# Designing a minibinder against a bacterial response regulator

The target is a bacterial response regulator, or possibly one domain of it.

Target sequence: MTSGKKNILMIDDDRDFVLSTKTFLEGRGYKVETAHNGTEGWEKIKSGKADLIVLDIMMDTDNEGFNLAYKMKEDEKTKKIPIIIVSGFSQHLKEKMDQFEFVMGRDWPAAAQMEKPVDLKDLASTIGRILG

Starting binder sequence: SRREEMRREYARLGRELMEAVRRKDEERMRELIRQLARLAARAAASASPKLKRRVQRAIRDAKKNLGNINPIRYLIFVVFMAIISQ

This is the structural model for those sequences.
Amino acid sequence: MTSGKKNILMIDDDRDFVLSTKTFLEGRGYKVETAHNGTEGWEKIKSGKADLIVLDIMMDTDNEGFNLAYKMKEDEKTKKIPIIIVSGFSQHLKEKMDQFEFVMGRDWPAAAQMEKPVDLKDLASTIGRILG
Amino acid sequence: SRREEMRREYARLGRELMEAVRRKDEERMRELIRQLARLAARAAASASPKLKRRVQRAIRDAKKNLGNINPIRYLIFVVFMAIISQ
Repeated sequence: MTSGKKNILMIDDDRDFVLSTKTFLEGRGYKVETAHNGTEGWEKIKSGKADLIVLDIMMDTDNEGFNLAYKMKEDEKTKKIPIIIVSGFSQHLKEKMDQFEFVMGRDWPAAAQMEKPVDLKDLASTIGRILG
Repeated sequence: SRREEMRREYARLGRELMEAVRRKDEERMRELIRQLARLAARAAASASPKLKRRVQRAIRDAKKNLGNINPIRYLIFVVFMAIISQ
């Protein structure tokens, strides 16, 4: 029997953001797991059944978040799992990502990107579009 | 404008670097990394200390290990972040 719940894994070292987002998405019917660094995230990706990853590529503790996105794309078991990348770095990141994606071409692994502070309704809508 | 020129230079250098990576042309990669490093220095002049450190690390890591595409991917990303942060 097909499960009715989709599994979301959040990988972000901002514990308040993770908690608020987990609470919001669970209220929307998702099952949500969390990881607070790239190492923990990778272990849960390998052992979990995540349908989608929300990943902060600018985590303060290391650059492993950015590298994790590519690690998933290059692993046969995980490369089909869509990734939403979040970043607290630049105003209007979404509008400017076209240039970065043009430079990287097919080498860019994300299904969507969002800038922090994340609008949780927009995040849920984006998840629904990608998983729908 | 100066920002528009930087963005055009970034797009050219980034695309050429990714192509050099695909061809495994290490001599061309080193040249393009040096050019990106100069662009990064210009773009990061007004950047936060955190972004400046990320740029410096990205340049160092890309130069050290041309056989690993990940430092090069990260370099292209942080130079982009420096340009759009102005």

All structures and effects on binding here are computed, not measured, and may be mistaken.

## Helices 1 and 4 and the target's hydrophobic surface

Round 1. What does R8V+R73K do to the template, the best binder so far, which for now is the starting design?

Prediction: Predicted binding is essentially unchanged, and the template stays, since only improvements carry forward. Binder R8 only grazes target Q99, and valine finds no steady partner. Binder R73 rests on target F66, Y70 and M104 and forms salt bridges with E74 and D107. Lysine keeps only M104 and sits near the like-charged target R106, so those bridges appear dispensable.

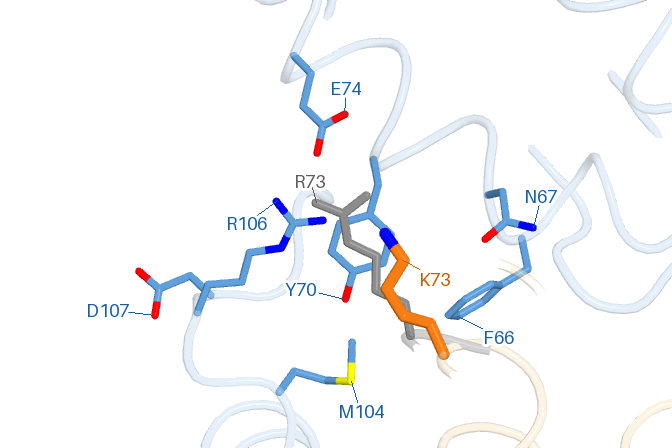
R73K, with the old side chain gray, the new one orange and target residues, including F66, E74, M104 and R106, blue. Dashes in these pictures mark polar contacts in a single prediction; the text goes by what most predictions agree on, which may be fewer bonds.

Round 2. How does F77I, in helix 4, fare?

Prediction: It is predicted to be severely damaging. Binder F77 nestles among target I57, M58, F66 and F100, whereas the isoleucine variant cannot be placed confidently on the target. A shorter, branched side chain probably cannot fill this hydrophobic site as a ring does.

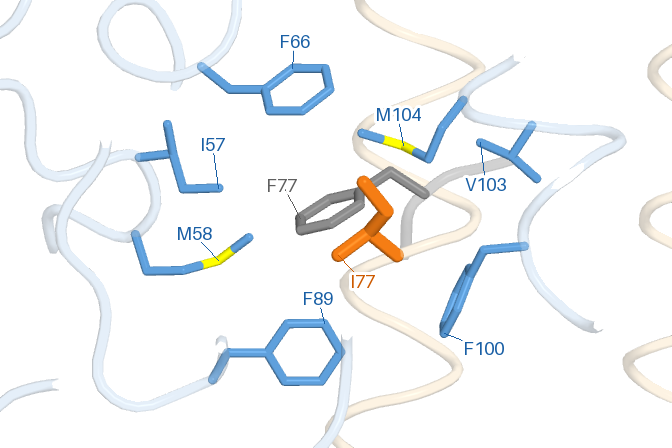
F77I among target residues including I57, M58, F66 and F100.

Round 3. What follows from G14Q+Y74L?

Prediction: The calculation disfavors the pair. Binder G14 lies at the edge of target V103, and binder Y74 leans on target N63 and F66. The variant yields no reliable complex. Crowding at position 14 and loss of the ring at 74 are both plausible causes.

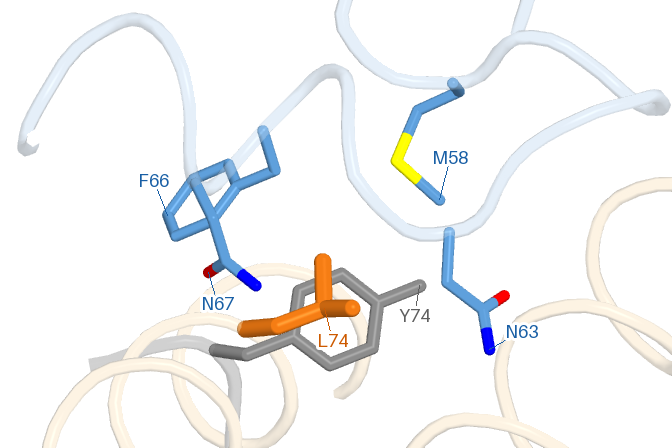
Y74L beside target M58, N63, F66 and N67.

Round 4. What is the effect of F77Y?

Prediction: This substitution is predicted to be tolerated. Tyrosine retains target I57, M58, F66 and F100 and also reaches W108, while binder I76 loses target F100. The contrast with isoleucine suggests that the ring is what matters, with the hydroxyl bringing no net benefit.

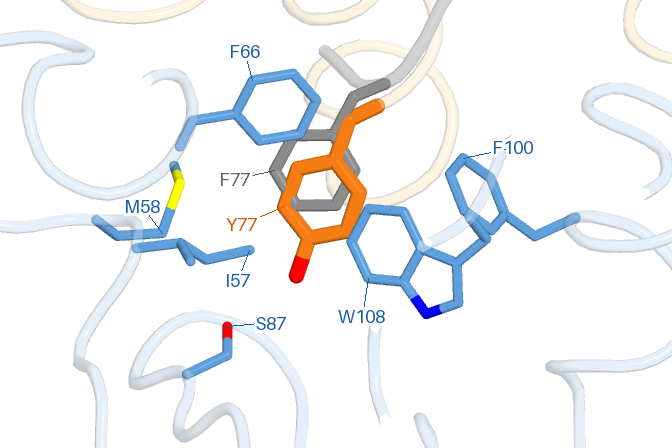
F77Y with target I57, M58, F66, F100 and W108.

Round 5. How does the design respond to G14I+I76V?

Prediction: Predicted binding is sharply reduced. In the template, binder I76 sits against target F100 and M104, with binder G14 near target V103. The variant's placement is too uncertain to interpret. Added bulk at 14, lost packing at 76, or both could be responsible.

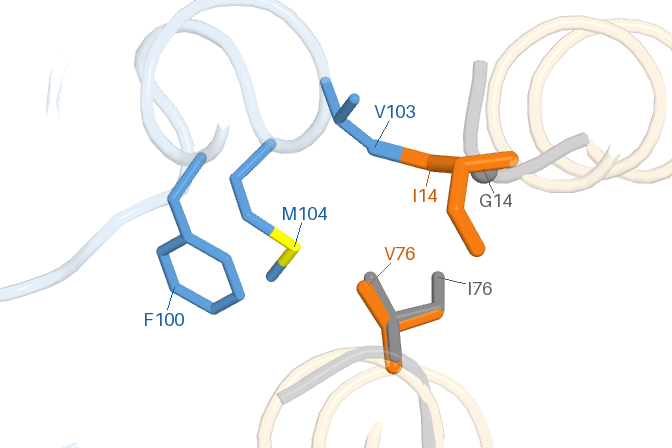
G14I+I76V near target F100, V103 and M104.

Round 6. Does R7Q, in helix 1, make a difference?

Prediction: The calculation finds it about neutral. Like arginine, glutamine lies against target Q99, and the hydrogen bond from the binder's backbone to that residue survives. Neither interaction seems to need a positive charge.

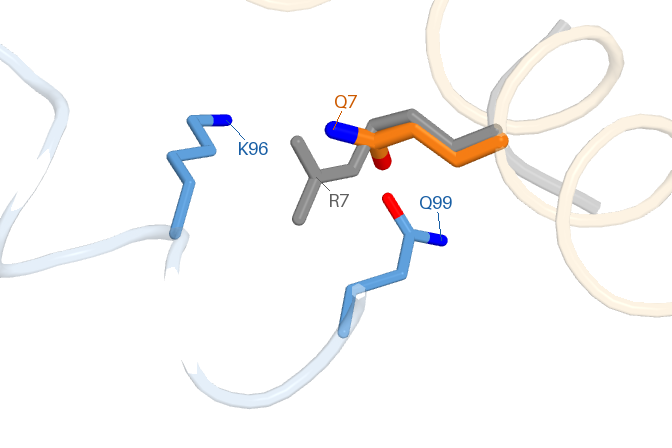
R7Q beside target K96 and Q99.

Round 7. What happens with R73V?

Prediction: It is disfavored by the calculation. Arginine reaches target F66, Y70, E74, M104 and D107, while valine gives no trustworthy bound arrangement. Since lysine gives up the salt bridges without evident cost, valine's short reach or its poorer suitability for a helix is a likelier explanation.

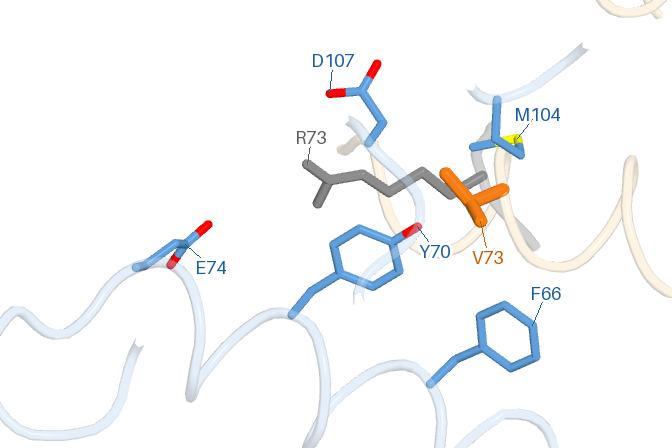
R73V with target F66, Y70, E74, M104 and D107.

Round 8. How does I76Q+F77Y compare with the template?

Prediction: The pair is predicted to be damaging. Binder Y77 makes the same contacts as in round 4, and Q76 touches target M104 but not F100. Binder M18 also loses target M104 and D107, and binder F80 loses target M97. Because F77Y alone is tolerated on this template, the cost probably comes from putting a polar amide against a hydrophobic surface.

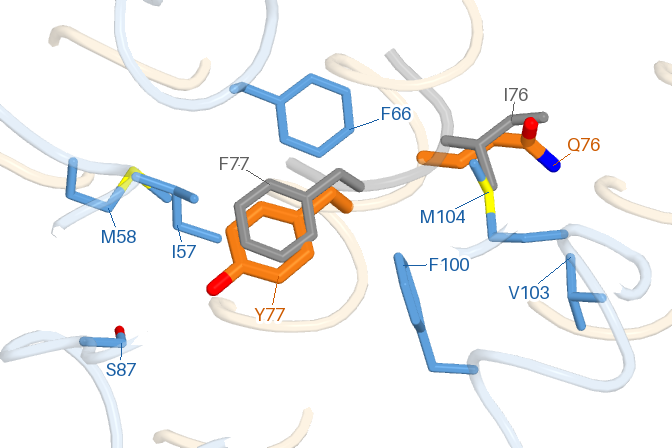
I76Q+F77Y among target residues including M58, F66, F100 and M104.

## Helix 3 and the target loop around M58

Round 9. What does R3M+R54F do?

Prediction: Predicted binding is improved, and this design becomes the template. Binder R54 touches target M58 and hydrogen-bonds to the backbone of M58 and M59. Phenylalanine trades those bonds for packing against target M58, M59 and F89, and binder K50 settles onto target D60 and F89. Position 3 has no steady contact before or after. A ring that suits these nonpolar neighbors is thus the more natural explanation, although neither substitution is tested alone.

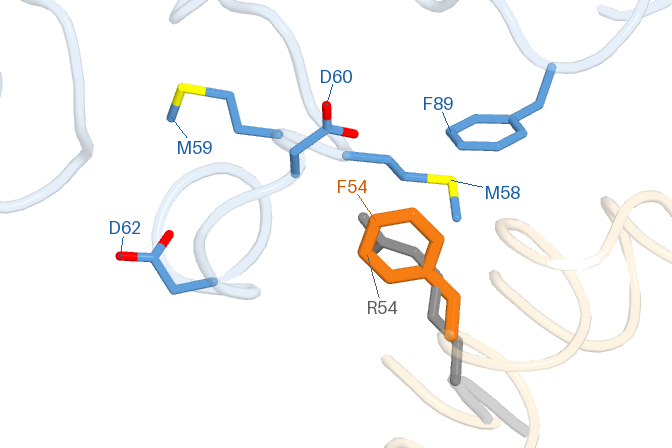
R54F beside target M58, M59, D60, D62 and F89.

## Along the target's helices

Round 10. Where does A11V leave the design?

Prediction: Modelled binding is about the same. Binder A11 touches target F102, and valine extends to V103 as well. There seems to be room for the larger group, but an extra contact need not mean a better design.

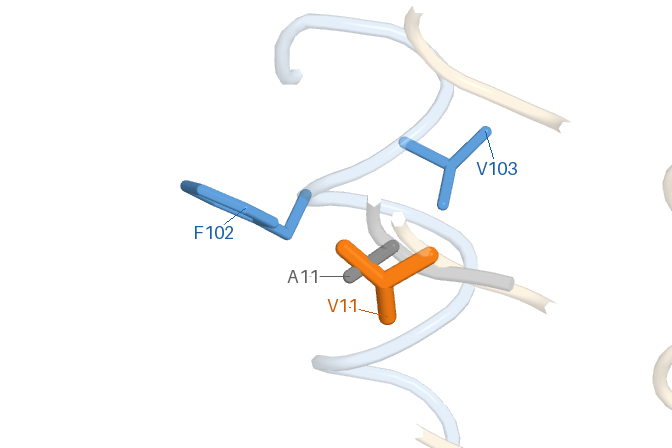
A11V next to target F102 and V103.

Round 11. What is the result of F80L?

Prediction: Predicted binding is reduced. Binder F80 spans target L93, K96, M97, Q99 and F100. Leucine loses L93 and M97, and binder M81 parts from target F89. The broad ring probably covers this helical face better, and a new salt bridge from binder R7 to target E95 does not compensate.

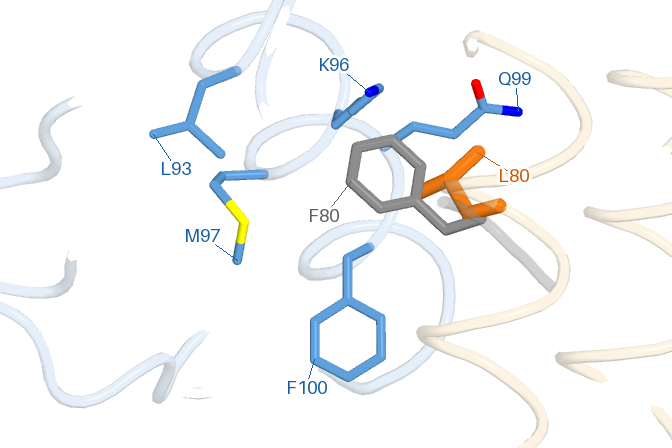
F80L against target L93, K96, M97, Q99 and F100.

Round 12. How does R73Y fare?

Prediction: It is predicted to be advantageous and enters the template. Tyrosine keeps target M104 and adds R106, giving up F66, Y70 and the salt bridges to E74 and D107. Elsewhere, binder R53 gains a salt bridge to target D60, and binder R57 hydrogen-bonds to the backbone of target M59 and D60. Taken with lysine and valine, this suggests that position 73 needs reach more than charge, though the helix 3 contacts may contribute too.

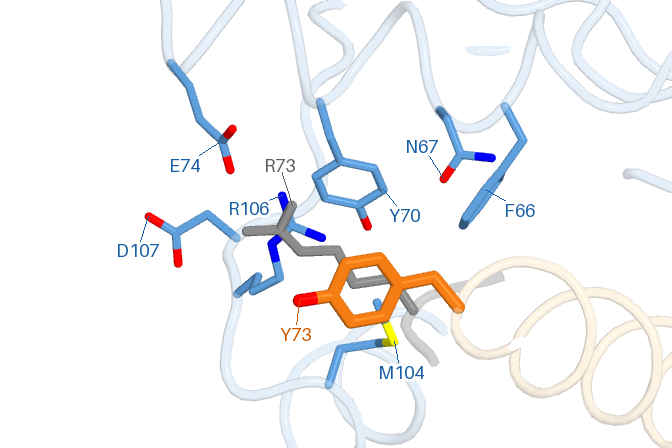
R73Y with target residues including F66, E74, M104, R106 and D107.

Round 13. What comes of N70E+I84V?

Prediction: The combination is disfavored by the calculation. Binder position 70 still touches target N67, but now brings a negative charge near target E64. Binder I84 meets target H92, L93 and K96, of which valine keeps only K96. Repulsion and lost packing could each play a part.

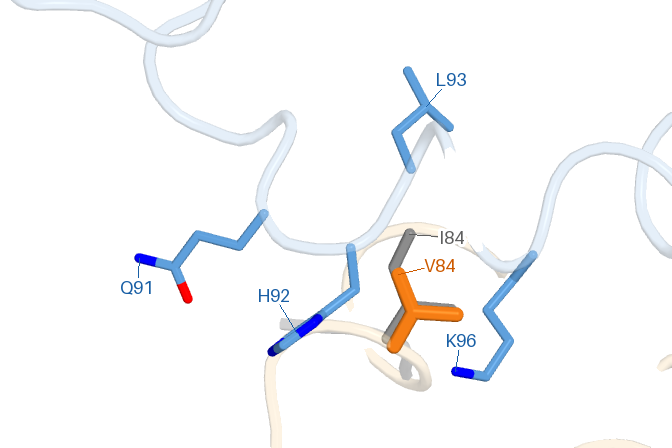
I84V beside target Q91, H92, L93 and K96.

Round 14. What is expected of N70V+F77Y?

Prediction: The pair is predicted to be highly damaging. Binder position 70 shifts from target N67 to F66 and Y70, while binder Y73 exchanges target R106 for F66. Binder Y77 keeps the partners of F77. Round 4 casts suspicion on N70V, but the template has changed since, and the contacts do not explain so large a loss.

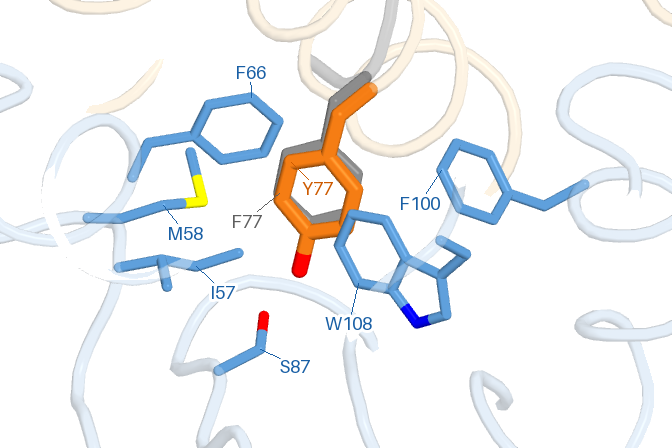
F77Y amid target I57, M58, F66, S87, F100 and W108.

Round 15. How does Y74Q+I76L affect the design?

Prediction: Computed binding is greatly reduced. Binder Q74 keeps target N63 but loses the tyrosine's contact with F66. Binder L76 retains target M104 and adds V103. The missing aromatic packing may matter, but so may leucine's different shape, and this round cannot separate them.

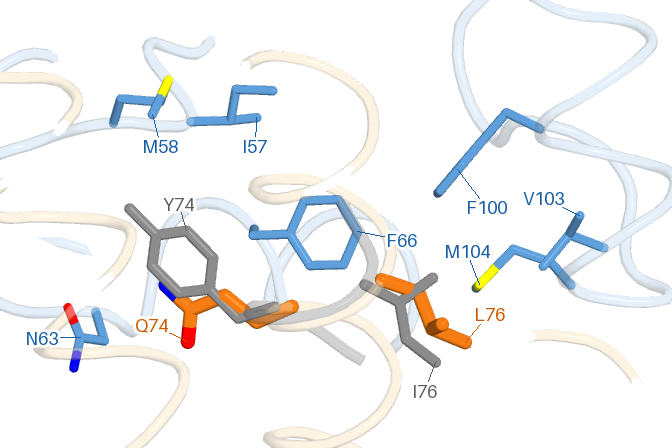
Y74Q+I76L with target residues including N63, F66, V103 and M104.

Round 16. What is the effect of R7L?

Prediction: The calculation favors it, and the template takes it on. In the preceding template, binder R7 only brushes target K96 and Q99, whereas leucine sits against both. Binder M3 also gains target H92, and binder I76 gains target V103. Leucine probably suits the carbon-rich stems of lysine and glutamine, consistent with the lack of gain from the polar R7Q.

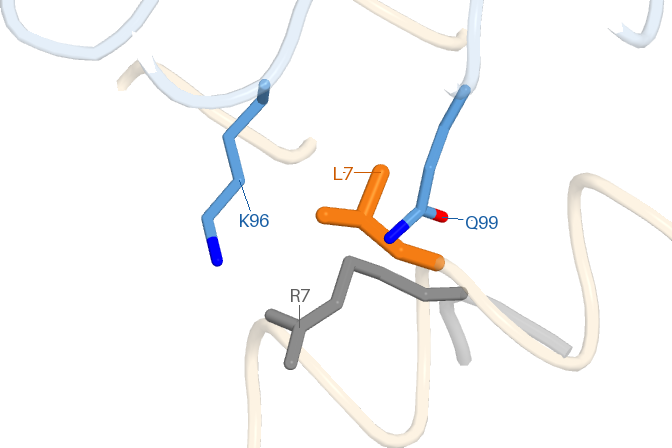
R7L beside target K96 and Q99.

## Around the target's loops and beyond the contact surface

Round 17. What happens with S48P+Y74R?

Prediction: The pair is strongly disfavored by the calculation. Binder S48, in a loop, skims target F89, and proline has no steady contact. Binder R74 still touches target N63 and F66. In helix 3, K50 loses its salt bridge to target D60, F54 leaves target F89, and R57 loses its hydrogen bond to target M59. Proline may shift that helix, or arginine may be a poor replacement for the ring.

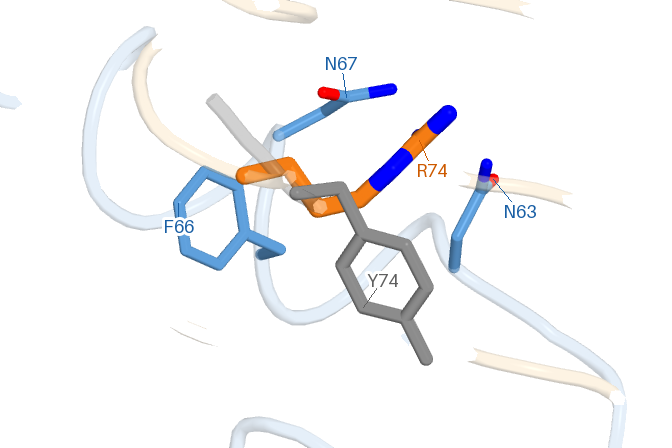
Y74R near target N63, F66 and N67.

Round 18. How does E19A+K64E compare?

Prediction: Predicted binding is effectively unchanged, so the template stands. Neither binder position engages the target steadily before or after, which probably explains why the charge changes matter so little.

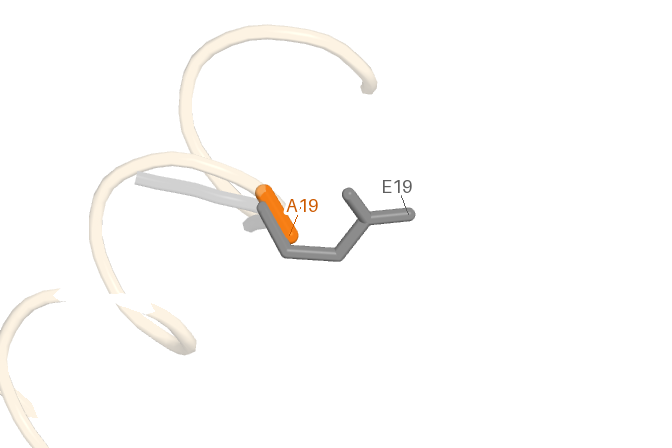
E19A, with no target residue close enough to be drawn.

## The interface as a whole

The best design carries R3M+R7L+R54F+R73Y. Its predicted binding is greatly improved over the start, and its interface is modelled with confidence.

Final binder sequence: SRMEEMLREYARLGRELMEAVRRKDEERMRELIRQLARLAARAAASASPKLKRFVQRAIRDAKKNLGNINPIYYLIFVVFMAIISQ

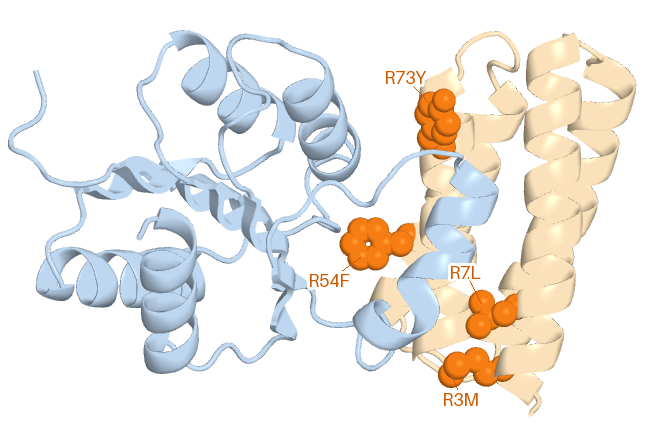
The final complex, with the target pale blue, the binder pale orange and side chains that differ from the start as orange spheres.

The predictions favor an aromatic, hydrophobic face on binder helix 4. Position 77 calls for a ring against target I57, M58, F66 and F100, and position 80 prefers phenylalanine to leucine beside target L93 and K96. Position 73 does best with tyrosine, lying on target M104 and R106. Keeping binder N70, Y74, I76 and I84 also looks prudent, although that evidence comes from paired substitutions.

Around this core, the calculation favors leucine at binder position 7 and probably phenylalanine at 54, against target M58, M59 and F89. Binder K50, R53 and R57 supply polar contacts around target D60.

The predictions argue against smaller aliphatic side chains at binder positions 73, 77 and 80, and against a polar one at 76. More tentatively, they discourage bulk at 14, negative charge at 70 and proline at 48.